# Reshaping a nanobody interface on ThiS

The target was the sulfur carrier protein ThiS from Paraglaciecola sp.: MITVYFNSQPLSVPADTNLRDILALVATTQQSHEAFANVAAVVNECIVPKSQWPHYQCQASDNIELFAAVAGG

The starting binder was a 126-residue nanobody: QVQLVESGGGPVEAGGSLRLSCAASGRTSSIDYMAWFRQAPGKEREFLSVLSWRLGVASIADSVKGRFTMSRDPAKITVYLQMNGLKPEDTAVYYCAAERPGDGYPLFSESEFDDWGQGTQVTVSS

Co-folded model of the target and the binder:
Amino acid sequence: MITVYFNSQPLSVPADTNLRDILALVATTQQSHEAFANVAAVVNECIVPKSQWPHYQCQASDNIELFAAVAGG
Amino acid sequence: QVQLVESGGGPVEAGGSLRLSCAASGRTSSIDYMAWFRQAPGKEREFLSVLSWRLGVASIADSVKGRFTMSRDPAKITVYLQMNGLKPEDTAVYYCAAERPGDGYPLFSESEFDDWGQGTQVTVSS
């Protein structure tokens, strides 16, 4: 088990957890599923593209943040 | 295509327990996540839990946390929903669903799951 931080809250997850797994594990309500449809993921202040979510292996103390993606003007 | 067959539903008295099973067959090597949903009469389908097949770990919806748990048996390619402290409000058809790998964040609404079982009825009497 390692500890990562999702929006500043600690999560204890298996050591081989990837970023997509994190997002699946934190989606505990029906509303959060829809809110996560168009999000950008930032790990340690670096954007991780959606295509890389299943390939980014989380490390202890990673700081993971989600941001809503908005249509640009 | 993945075929999903739920079992283990039935009548149960309030305060009782049931364990539902969902056996997967077909192209099961492409399963990424499995989930349980339920639908009570006249209500929308409600998300209950999701399991990462690769990790064997699950999360549970806040509405049933502490009473329901999800687990798997990889040898049988089967997931389970253990339901304790059942209440009449838990009366519903319970569905198993499977998501294959896709692009981006997995959404656990019913529209994001590719394959569904036929459902199993759980009826909780007082």

The site centred on the target helix carrying Arg20, Asp21, Leu23, Ala24 and Leu25. It was flanked by a loop with Pro14, Asp16 and Thr17, and by another running from Ala27 towards Phe36. Nearby lay target Val39 and Leu66 on strands, and a helical stretch with Lys50 and Trp53. Residues are numbered sequentially along each chain, without an antibody scheme.

All structures here were predictions, and every effect on binding was computed from them rather than measured. Each step applied its edits to the running best, initially the starting nanobody.

## CDR2 and CDR3 on either side of the helix

Step 1 combined p.Leu55Asn in CDR2 with p.Pro106Asp in CDR3. The leucine had rested against target Asp16, Thr17 and Asp21, and the proline against target Arg20. Computed binding hardly moved, and neither edit was kept. The asparagine met target Pro14 and hydrogen-bonded to Thr17, while the aspartate lay against target Phe36. The binder also lost some of its hold on target His33, so gains and losses may have cancelled.

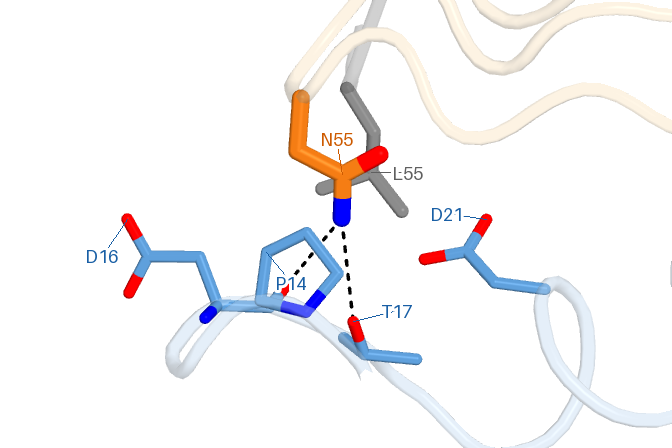
The p.Leu55Asn edit, with the old side chain gray, the new one orange, and target Pro14, Asp16, Thr17 and Asp21 blue. Each close-up shows one of several predicted models, with close polar atoms joined by dashes; a bond that most other predictions lack is treated as absent in the text.

Step 2 paired p.Ser52Thr in CDR2 with p.Phe108His in CDR3. The serine had only grazed target Asp21, whereas the phenylalanine had covered target Ala24, Ala27 and His33, with a backbone hydrogen bond to the last. The variant ranked lower. It could not be placed reliably on ThiS, so no contacts were available to implicate either edit.

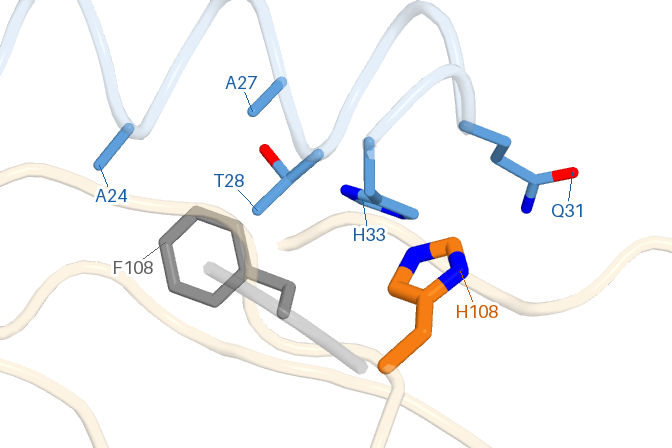
The p.Phe108His edit near target Ala24, Ala27, Thr28 and His33.

Step 3 made a single CDR3 edit, p.Tyr105Asn, removing a ring that had leaned on target Trp53. The rank was about the same, and the tyrosine stayed. The asparagine made a backbone hydrogen bond to target Arg20, which perhaps compensated for the lost aromatic contact.

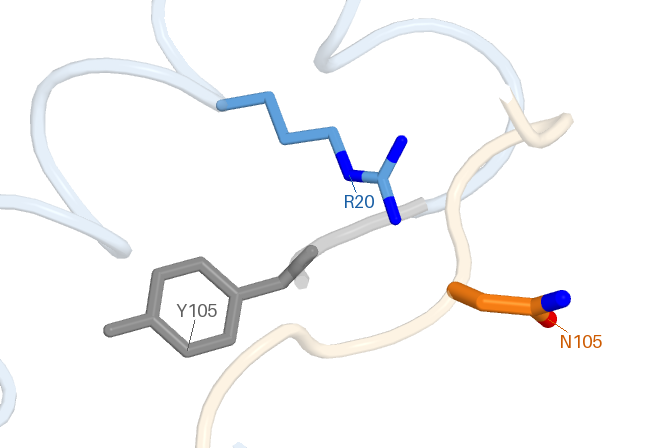
The p.Tyr105Asn edit beside target Arg20, with the old binder laid onto the new pose.

## Around target Arg20, Asp21 and His33

Step 4 brought together p.Arg54Tyr and p.Ala58Pro in CDR2 and p.Glu99Asp in CDR3. The arginine had formed salt bridges with target Asp16 and Asp21 and bonded to the Asp16 backbone. The alanine had brushed target Leu25, and the glutamate had paired with target Arg20. Computed binding went down, and the arrangement of the complex became uncertain. Removing one charge and shortening the reach of another plausibly disrupted the salt bridges, though proline could also have strained CDR2.

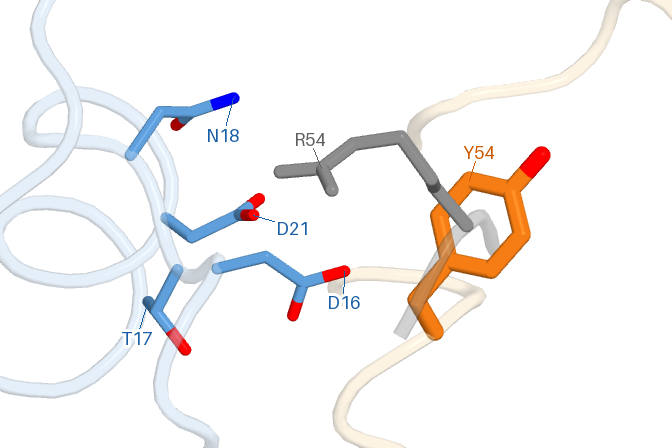
The p.Arg54Tyr edit with target Asp16, Thr17, Asn18 and Asp21.

Step 5 tried p.Ser52Asn, p.Leu55Met and, in CDR3, p.Ser109Tyr. Binder Ser52 had just reached target Asp21, binder Leu55 had lain across target Asp16, Thr17 and Asp21, and binder Ser109 had made a backbone hydrogen bond to target His33. The combination was predicted to weaken binding. No dependable complex emerged, leaving the cause unresolved.

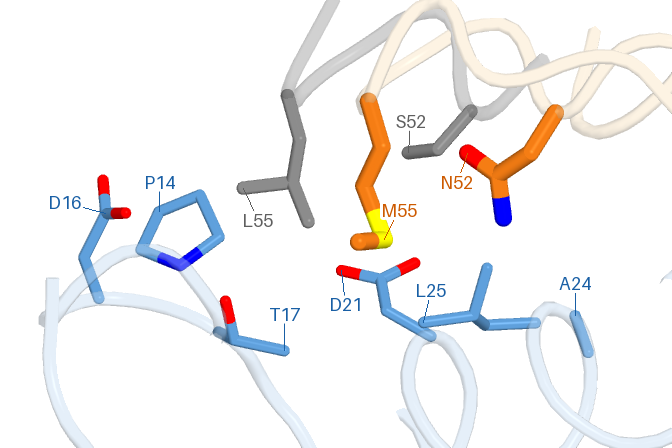
The p.Leu55Met and p.Ser52Asn edits among target Pro14, Asp16, Thr17, Asp21 and Leu25.

Step 6 introduced p.Tyr33Asp in CDR1 and p.Leu107Gly in CDR3. The tyrosine had sat against target Arg20 and Ala24 and hydrogen-bonded to Asp21; the leucine had touched target His33 and Phe36. This design ranked lower and had no trustworthy placement. Both edits removed contact surface, and the new carboxylate may also have been repelled by target Asp21.

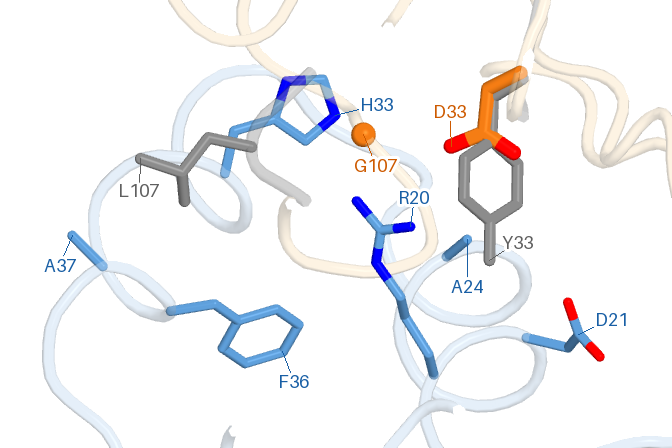
The p.Tyr33Asp and p.Leu107Gly edits laid onto the earlier pose, near target Arg20, Asp21, His33 and Phe36.

Step 7 changed CDR3 through p.Gly102Asn, p.Gly104Arg and p.Leu107His. The first glycine had skimmed target Arg20, the second had made a backbone hydrogen bond to it, and the leucine had contacted target His33 and Phe36. Computed binding went up, and all three edits entered the running best.

Binder Asn102 now hydrogen-bonded to target Arg20 through both backbone and side chain. The new arginine preserved the backbone bond, and the histidine stayed against target His33. Binder Asp103 also reached target Lys50 and Ser51, although binder Asp32 lost its salt bridge to target Arg20. The added bonds and a loop stiffened by replacing glycines may both have helped, but no edit was isolated.

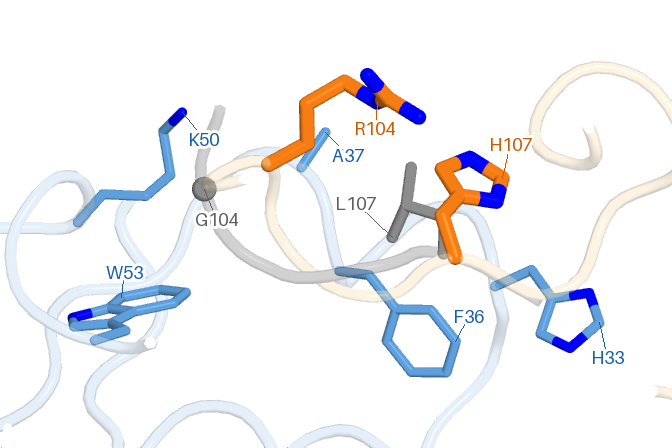
The p.Leu107His and p.Gly104Arg edits with target His33, Phe36, Lys50 and Trp53.

## The CDR1 edge and the CDR3 aromatics

Step 8 combined p.Asp32Phe in CDR1 with p.Arg54Thr and p.Tyr105Asp. The aspartate had been in marginal contact with target Arg20, while the arginine had held target Asp21 and the Asp16 backbone. The tyrosine had by now settled against target Phe36, Val39 and Trp53. Computed binding went down sharply, with no reliable geometry to inspect. Losing a salt bridge while pushing a charge into a hydrophobic patch was a likely explanation.

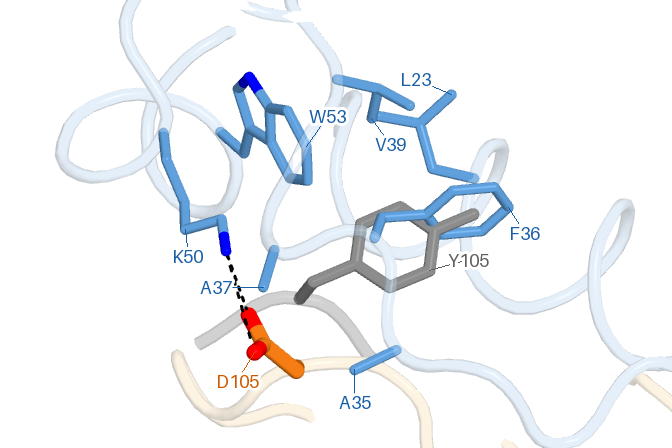
The p.Tyr105Asp edit among target Leu23, Phe36, Val39 and Trp53.

Step 9 made p.Asp32Asn and p.Ser109Asp. The old aspartate had only grazed target Arg20, and the serine no longer had a consistent partner. The variant ranked lower. Contacts at both positions were unchanged and did not explain the drop. Elsewhere, binder Tyr33 left target Leu25 and binder Asp103 lost its backbone bond to target Lys50, hinting at an indirect effect.

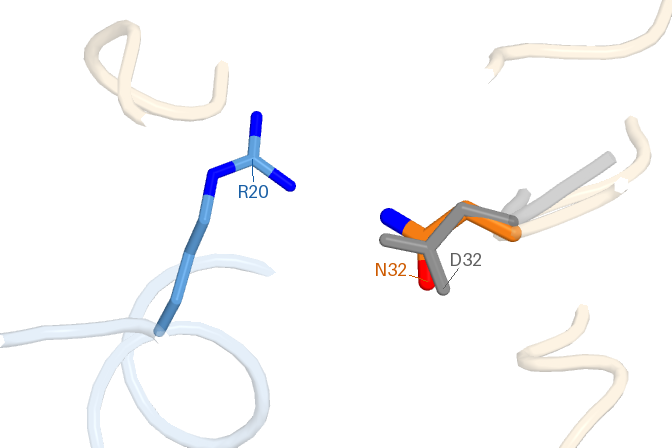
The p.Asp32Asn edit beside target Arg20.

Step 10 applied p.Glu99Tyr, p.Tyr105Phe and p.Phe108Gln. The glutamate had been salt-bridged to target Arg20, the tyrosine had touched target Phe36, Val39 and Trp53, and the phenylalanine had rested on target Ala24 and Thr28. Together the edits were predicted to weaken binding. The binder's position was left in doubt; the missing charge partner for target Arg20 was one possible cause.

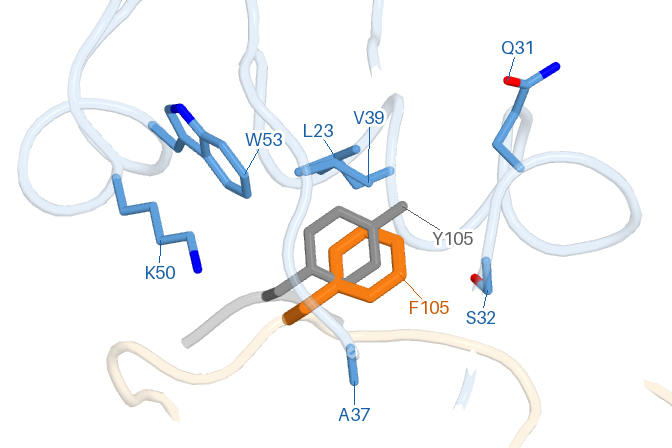
The p.Tyr105Phe edit near target Leu23, Val39, Lys50 and Trp53.

## Target Ala24, Leu25 and the following loop

Step 11 tested p.His107Asp alone, replacing a ring that had lain against target His33. Computed binding was essentially unchanged, and the histidine was retained. The aspartate found no lasting partner, while binder Glu112 gained a salt bridge to target Arg20. Either the ring contact mattered little or this new pairing offset its loss.

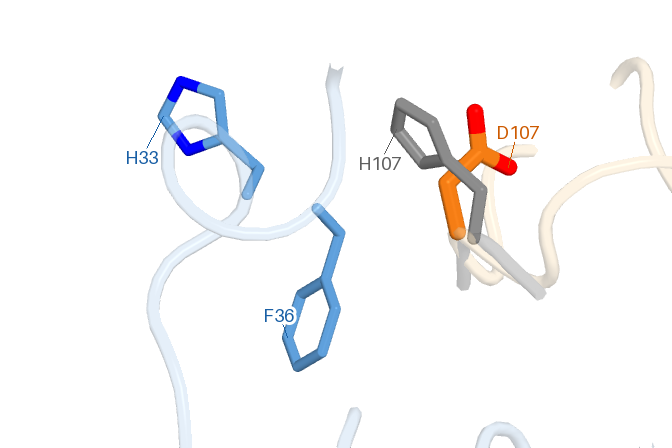
The p.His107Asp edit with target His33 and Phe36.

Step 12 joined p.Leu55His, p.His107Ile and p.Phe108Thr. On the target, the leucine had contacted Asp16, Thr17 and Asp21, the histidine His33, and the phenylalanine Ala24 and Thr28. The design ranked far lower and yielded no convincing complex. Disturbing both flanks at once may have been too much, with threonine perhaps too short to reach the helix.

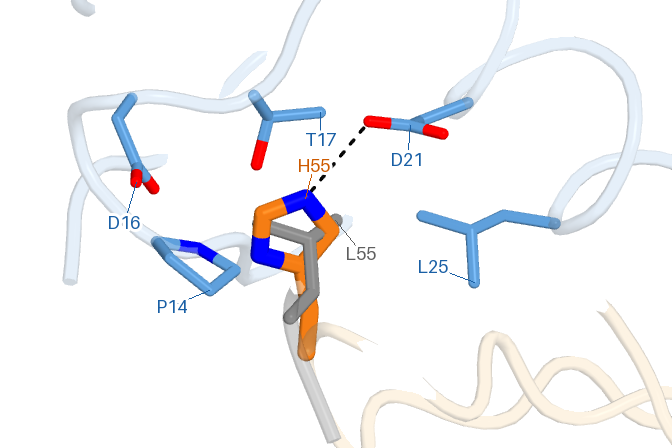
The p.Leu55His edit near target Pro14, Asp16, Thr17 and Asp21.

Step 13 paired p.Ser52Ile with p.Ser109Arg. The first serine had scarcely reached target Leu25, and the second had made no persistent contact. This pair was predicted to strengthen binding and was carried forward. The isoleucine nestled against target Ala24 and Leu25, whereas the arginine only brushed target Glu34 and Ala35. Filling space over a nonpolar part of the helix was an attractive explanation, but the edits were not separated, and CDR1 also regained contacts with target Arg20.

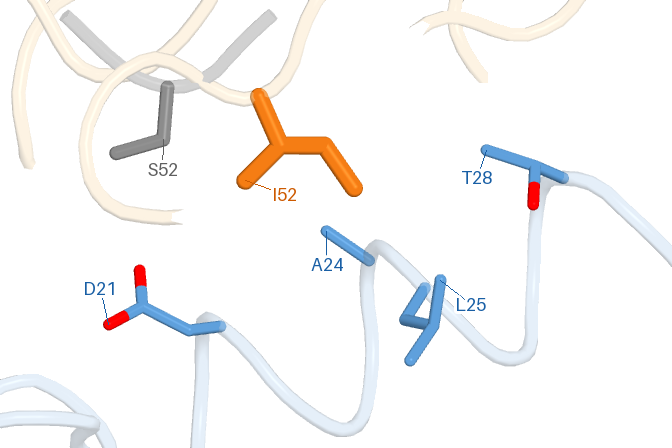
The p.Ser52Ile edit with target Asp21, Ala24, Leu25 and Thr28.

Step 14 exchanged residue types through p.Tyr105Arg and p.Arg109Tyr. The old tyrosine had lain among target Leu23, Ala27, Val39, Trp53 and Leu66, and the old arginine at the fringe of target Glu34 and Ala35. The rank held about level, so the running best stood. Binder Arg105 still touched target Val39 and Trp53, and binder Tyr109 met target Ser32 and His33. Arginine's long aliphatic stem may have partly substituted for the ring.

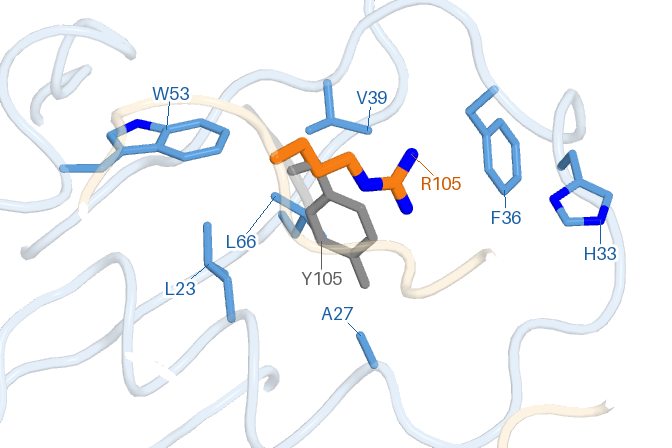
The p.Tyr105Arg edit among target Leu23, Val39, Trp53 and Leu66.

Step 15 made p.Phe108His by itself, where the phenyl ring had covered target Ala24, Ala27 and Thr28. Computed binding went up markedly, and this became the running best. The histidine stayed against target Ala24 and Ala27 and hydrogen-bonded to the backbone of both. It probably suited the end of the helix by offering a flat ring that could also satisfy exposed backbone groups. The same edit had accompanied a loss in step 2, so either p.Ser52Thr had masked its benefit or it depended on the edits adopted since.

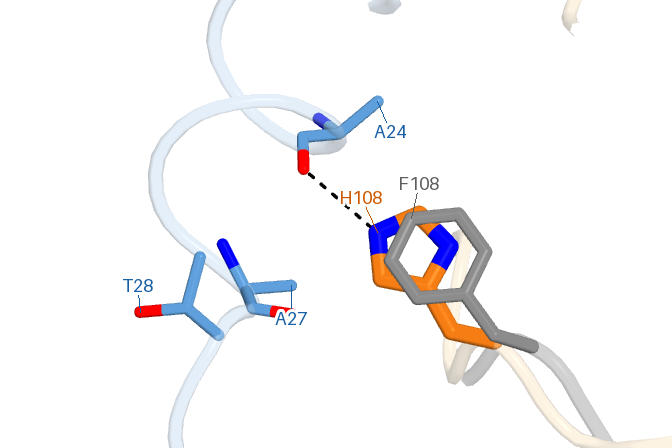
The p.Phe108His edit beside target Ala24, Ala27 and Thr28.

## The CDR2 face and its neighbouring loops

Step 16 altered CDR2 with p.Leu55Asp and p.Ser59Arg. The leucine had rested on target Pro14, Asp16 and Thr17; the serine had touched target Leu25 and hydrogen-bonded to its backbone. The edits were predicted to weaken binding greatly. The new aspartate sat close to target Asp16, and the arginine bonded to the backbone of target Ala27 instead of Leu25. Repulsion between the acids probably contributed, though the bulky arginine could also have shifted the fit.

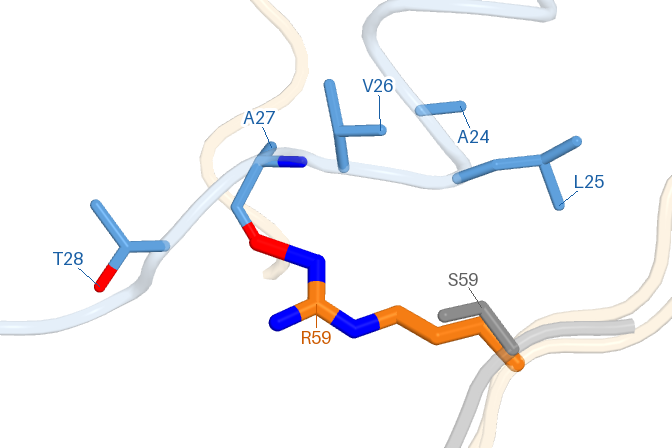
The p.Ser59Arg edit along target Ala24, Leu25, Val26, Ala27 and Thr28.

Step 17 combined p.Ile52Ser, p.Glu99Gly and p.Tyr105Phe. The isoleucine had contacted target Asp21 and Leu25, the glutamate had paired with target Arg20, and the tyrosine had lain against target Leu23, Val39, Trp53 and Leu66. The variant ranked far lower, and its orientation was unresolved. Giving up both helix packing and a salt bridge seemed costly, although a role for the missing hydroxyl could not be excluded.

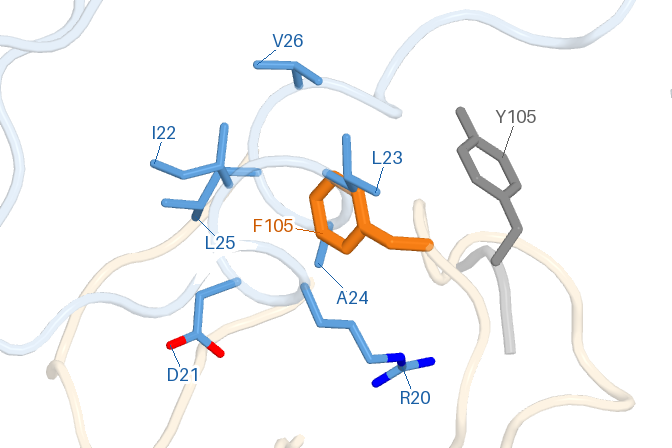
The p.Tyr105Phe edit laid onto the earlier pose, with target residues Arg20 through Val26.

Step 18 tried p.Ile52Leu and p.Arg109Phe. The isoleucine had sat against target Asp21 and Leu25, while the arginine had lacked a stable partner. Computed binding went down. The leucine kept the same neighbours and the phenylalanine reached target Phe36, so local contacts did not account for the result. Binder Tyr33 lost part of its contact with target Asp21, possibly reflecting a subtle displacement.

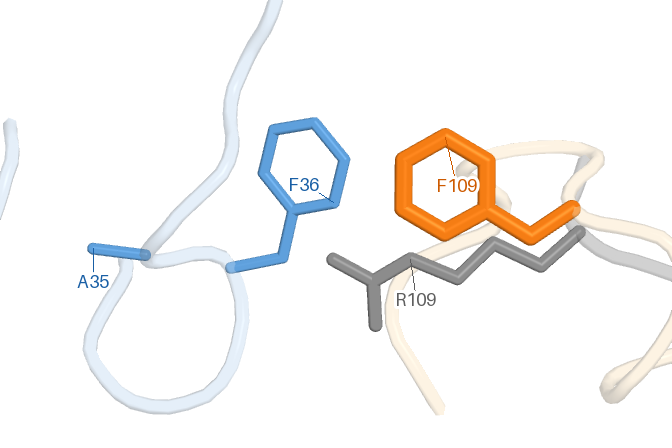
The p.Arg109Phe edit near target Ala35 and Phe36.

Step 19 spanned the three CDRs with p.Tyr33Met, p.Leu55Met and p.Pro106Arg. The tyrosine had hydrogen-bonded to the side chain and backbone of target Asp21 and touched Ala24. The leucine had covered target Pro14, Asp16 and Thr17, and the proline target Leu23 and Ala24. Computed binding went down steeply, and no credible placement was found. Methionine could not replace the hydroxyl's bonds, and arginine may have fitted poorly into the proline's nonpolar niche.

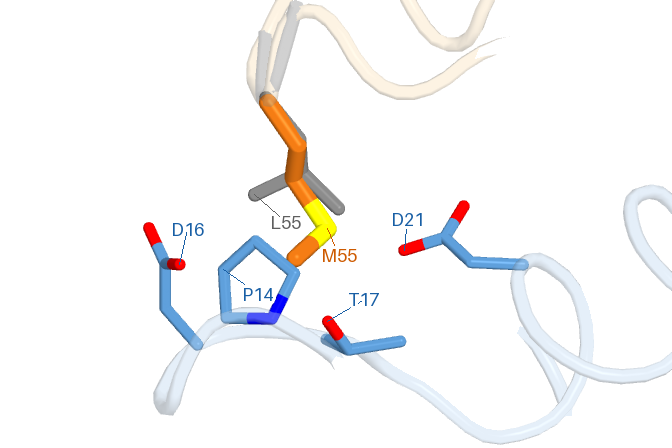
The p.Leu55Met edit laid onto the earlier pose, beside target Pro14, Asp16, Thr17 and Asp21.

## The interface as a whole

The best design overall came from step 15 and ranked far higher than the start. It carried p.Ser52Ile, p.Gly102Asn, p.Gly104Arg, p.Leu107His, p.Phe108His and p.Ser109Arg, and its complex was predicted with confidence.

Its sequence was: QVQLVESGGGPVEAGGSLRLSCAASGRTSSIDYMAWFRQAPGKEREFLSVLIWRLGVASIADSVKGRFTMSRDPAKITVYLQMNGLKPEDTAVYYCAAERPNDRYPHHRESEFDDWGQGTQVTVSS

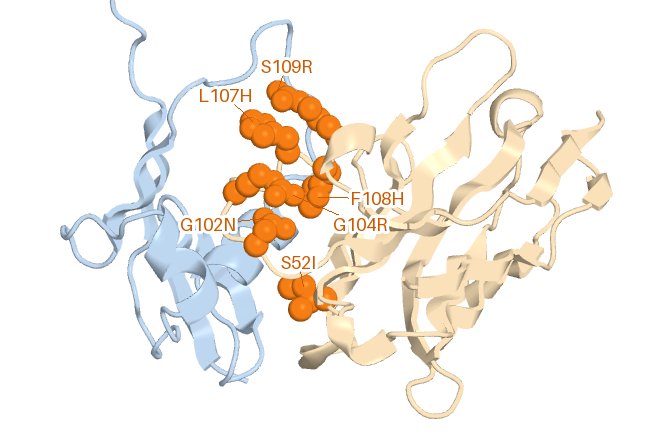
The final complex, with the target pale blue, the binder pale orange and side chains that differ from the start as orange spheres.

The predictions favored a binder that met the charged end of the target helix with complementary polar groups. Target Arg20 took a salt bridge from binder Glu99 and hydrogen bonds from binder Asn102 and the Arg104 backbone. Target Asp21 paired with binder Arg54 and hydrogen-bonded to binder Tyr33. Every variant that replaced binder Tyr33, Arg54 or Glu99 ranked lower, though always alongside other edits.

Around these, the favored contacts were largely nonpolar: binder Ile52 and Val57 over target Leu25, binder Leu55 by target Pro14, and binder Pro106 on target Leu23 and Ala24. Binder Tyr105 covered the patch around target Trp53, although earlier designs had tolerated asparagine or arginine there. The clearest single preference, in the context of the other retained edits, was for histidine at binder position 108, a ring able to hydrogen-bond to the target backbone at Ala24 and Ala27.

Binder positions 107 and 109 ended without steady contacts and appeared to carry little of the interface. With the caution due to combined edits, the predictions argued against placing an acid beside target Asp16 or Asp21, shrinking the side chains that covered the helix, or removing the charge partners of target Arg20 and Asp21.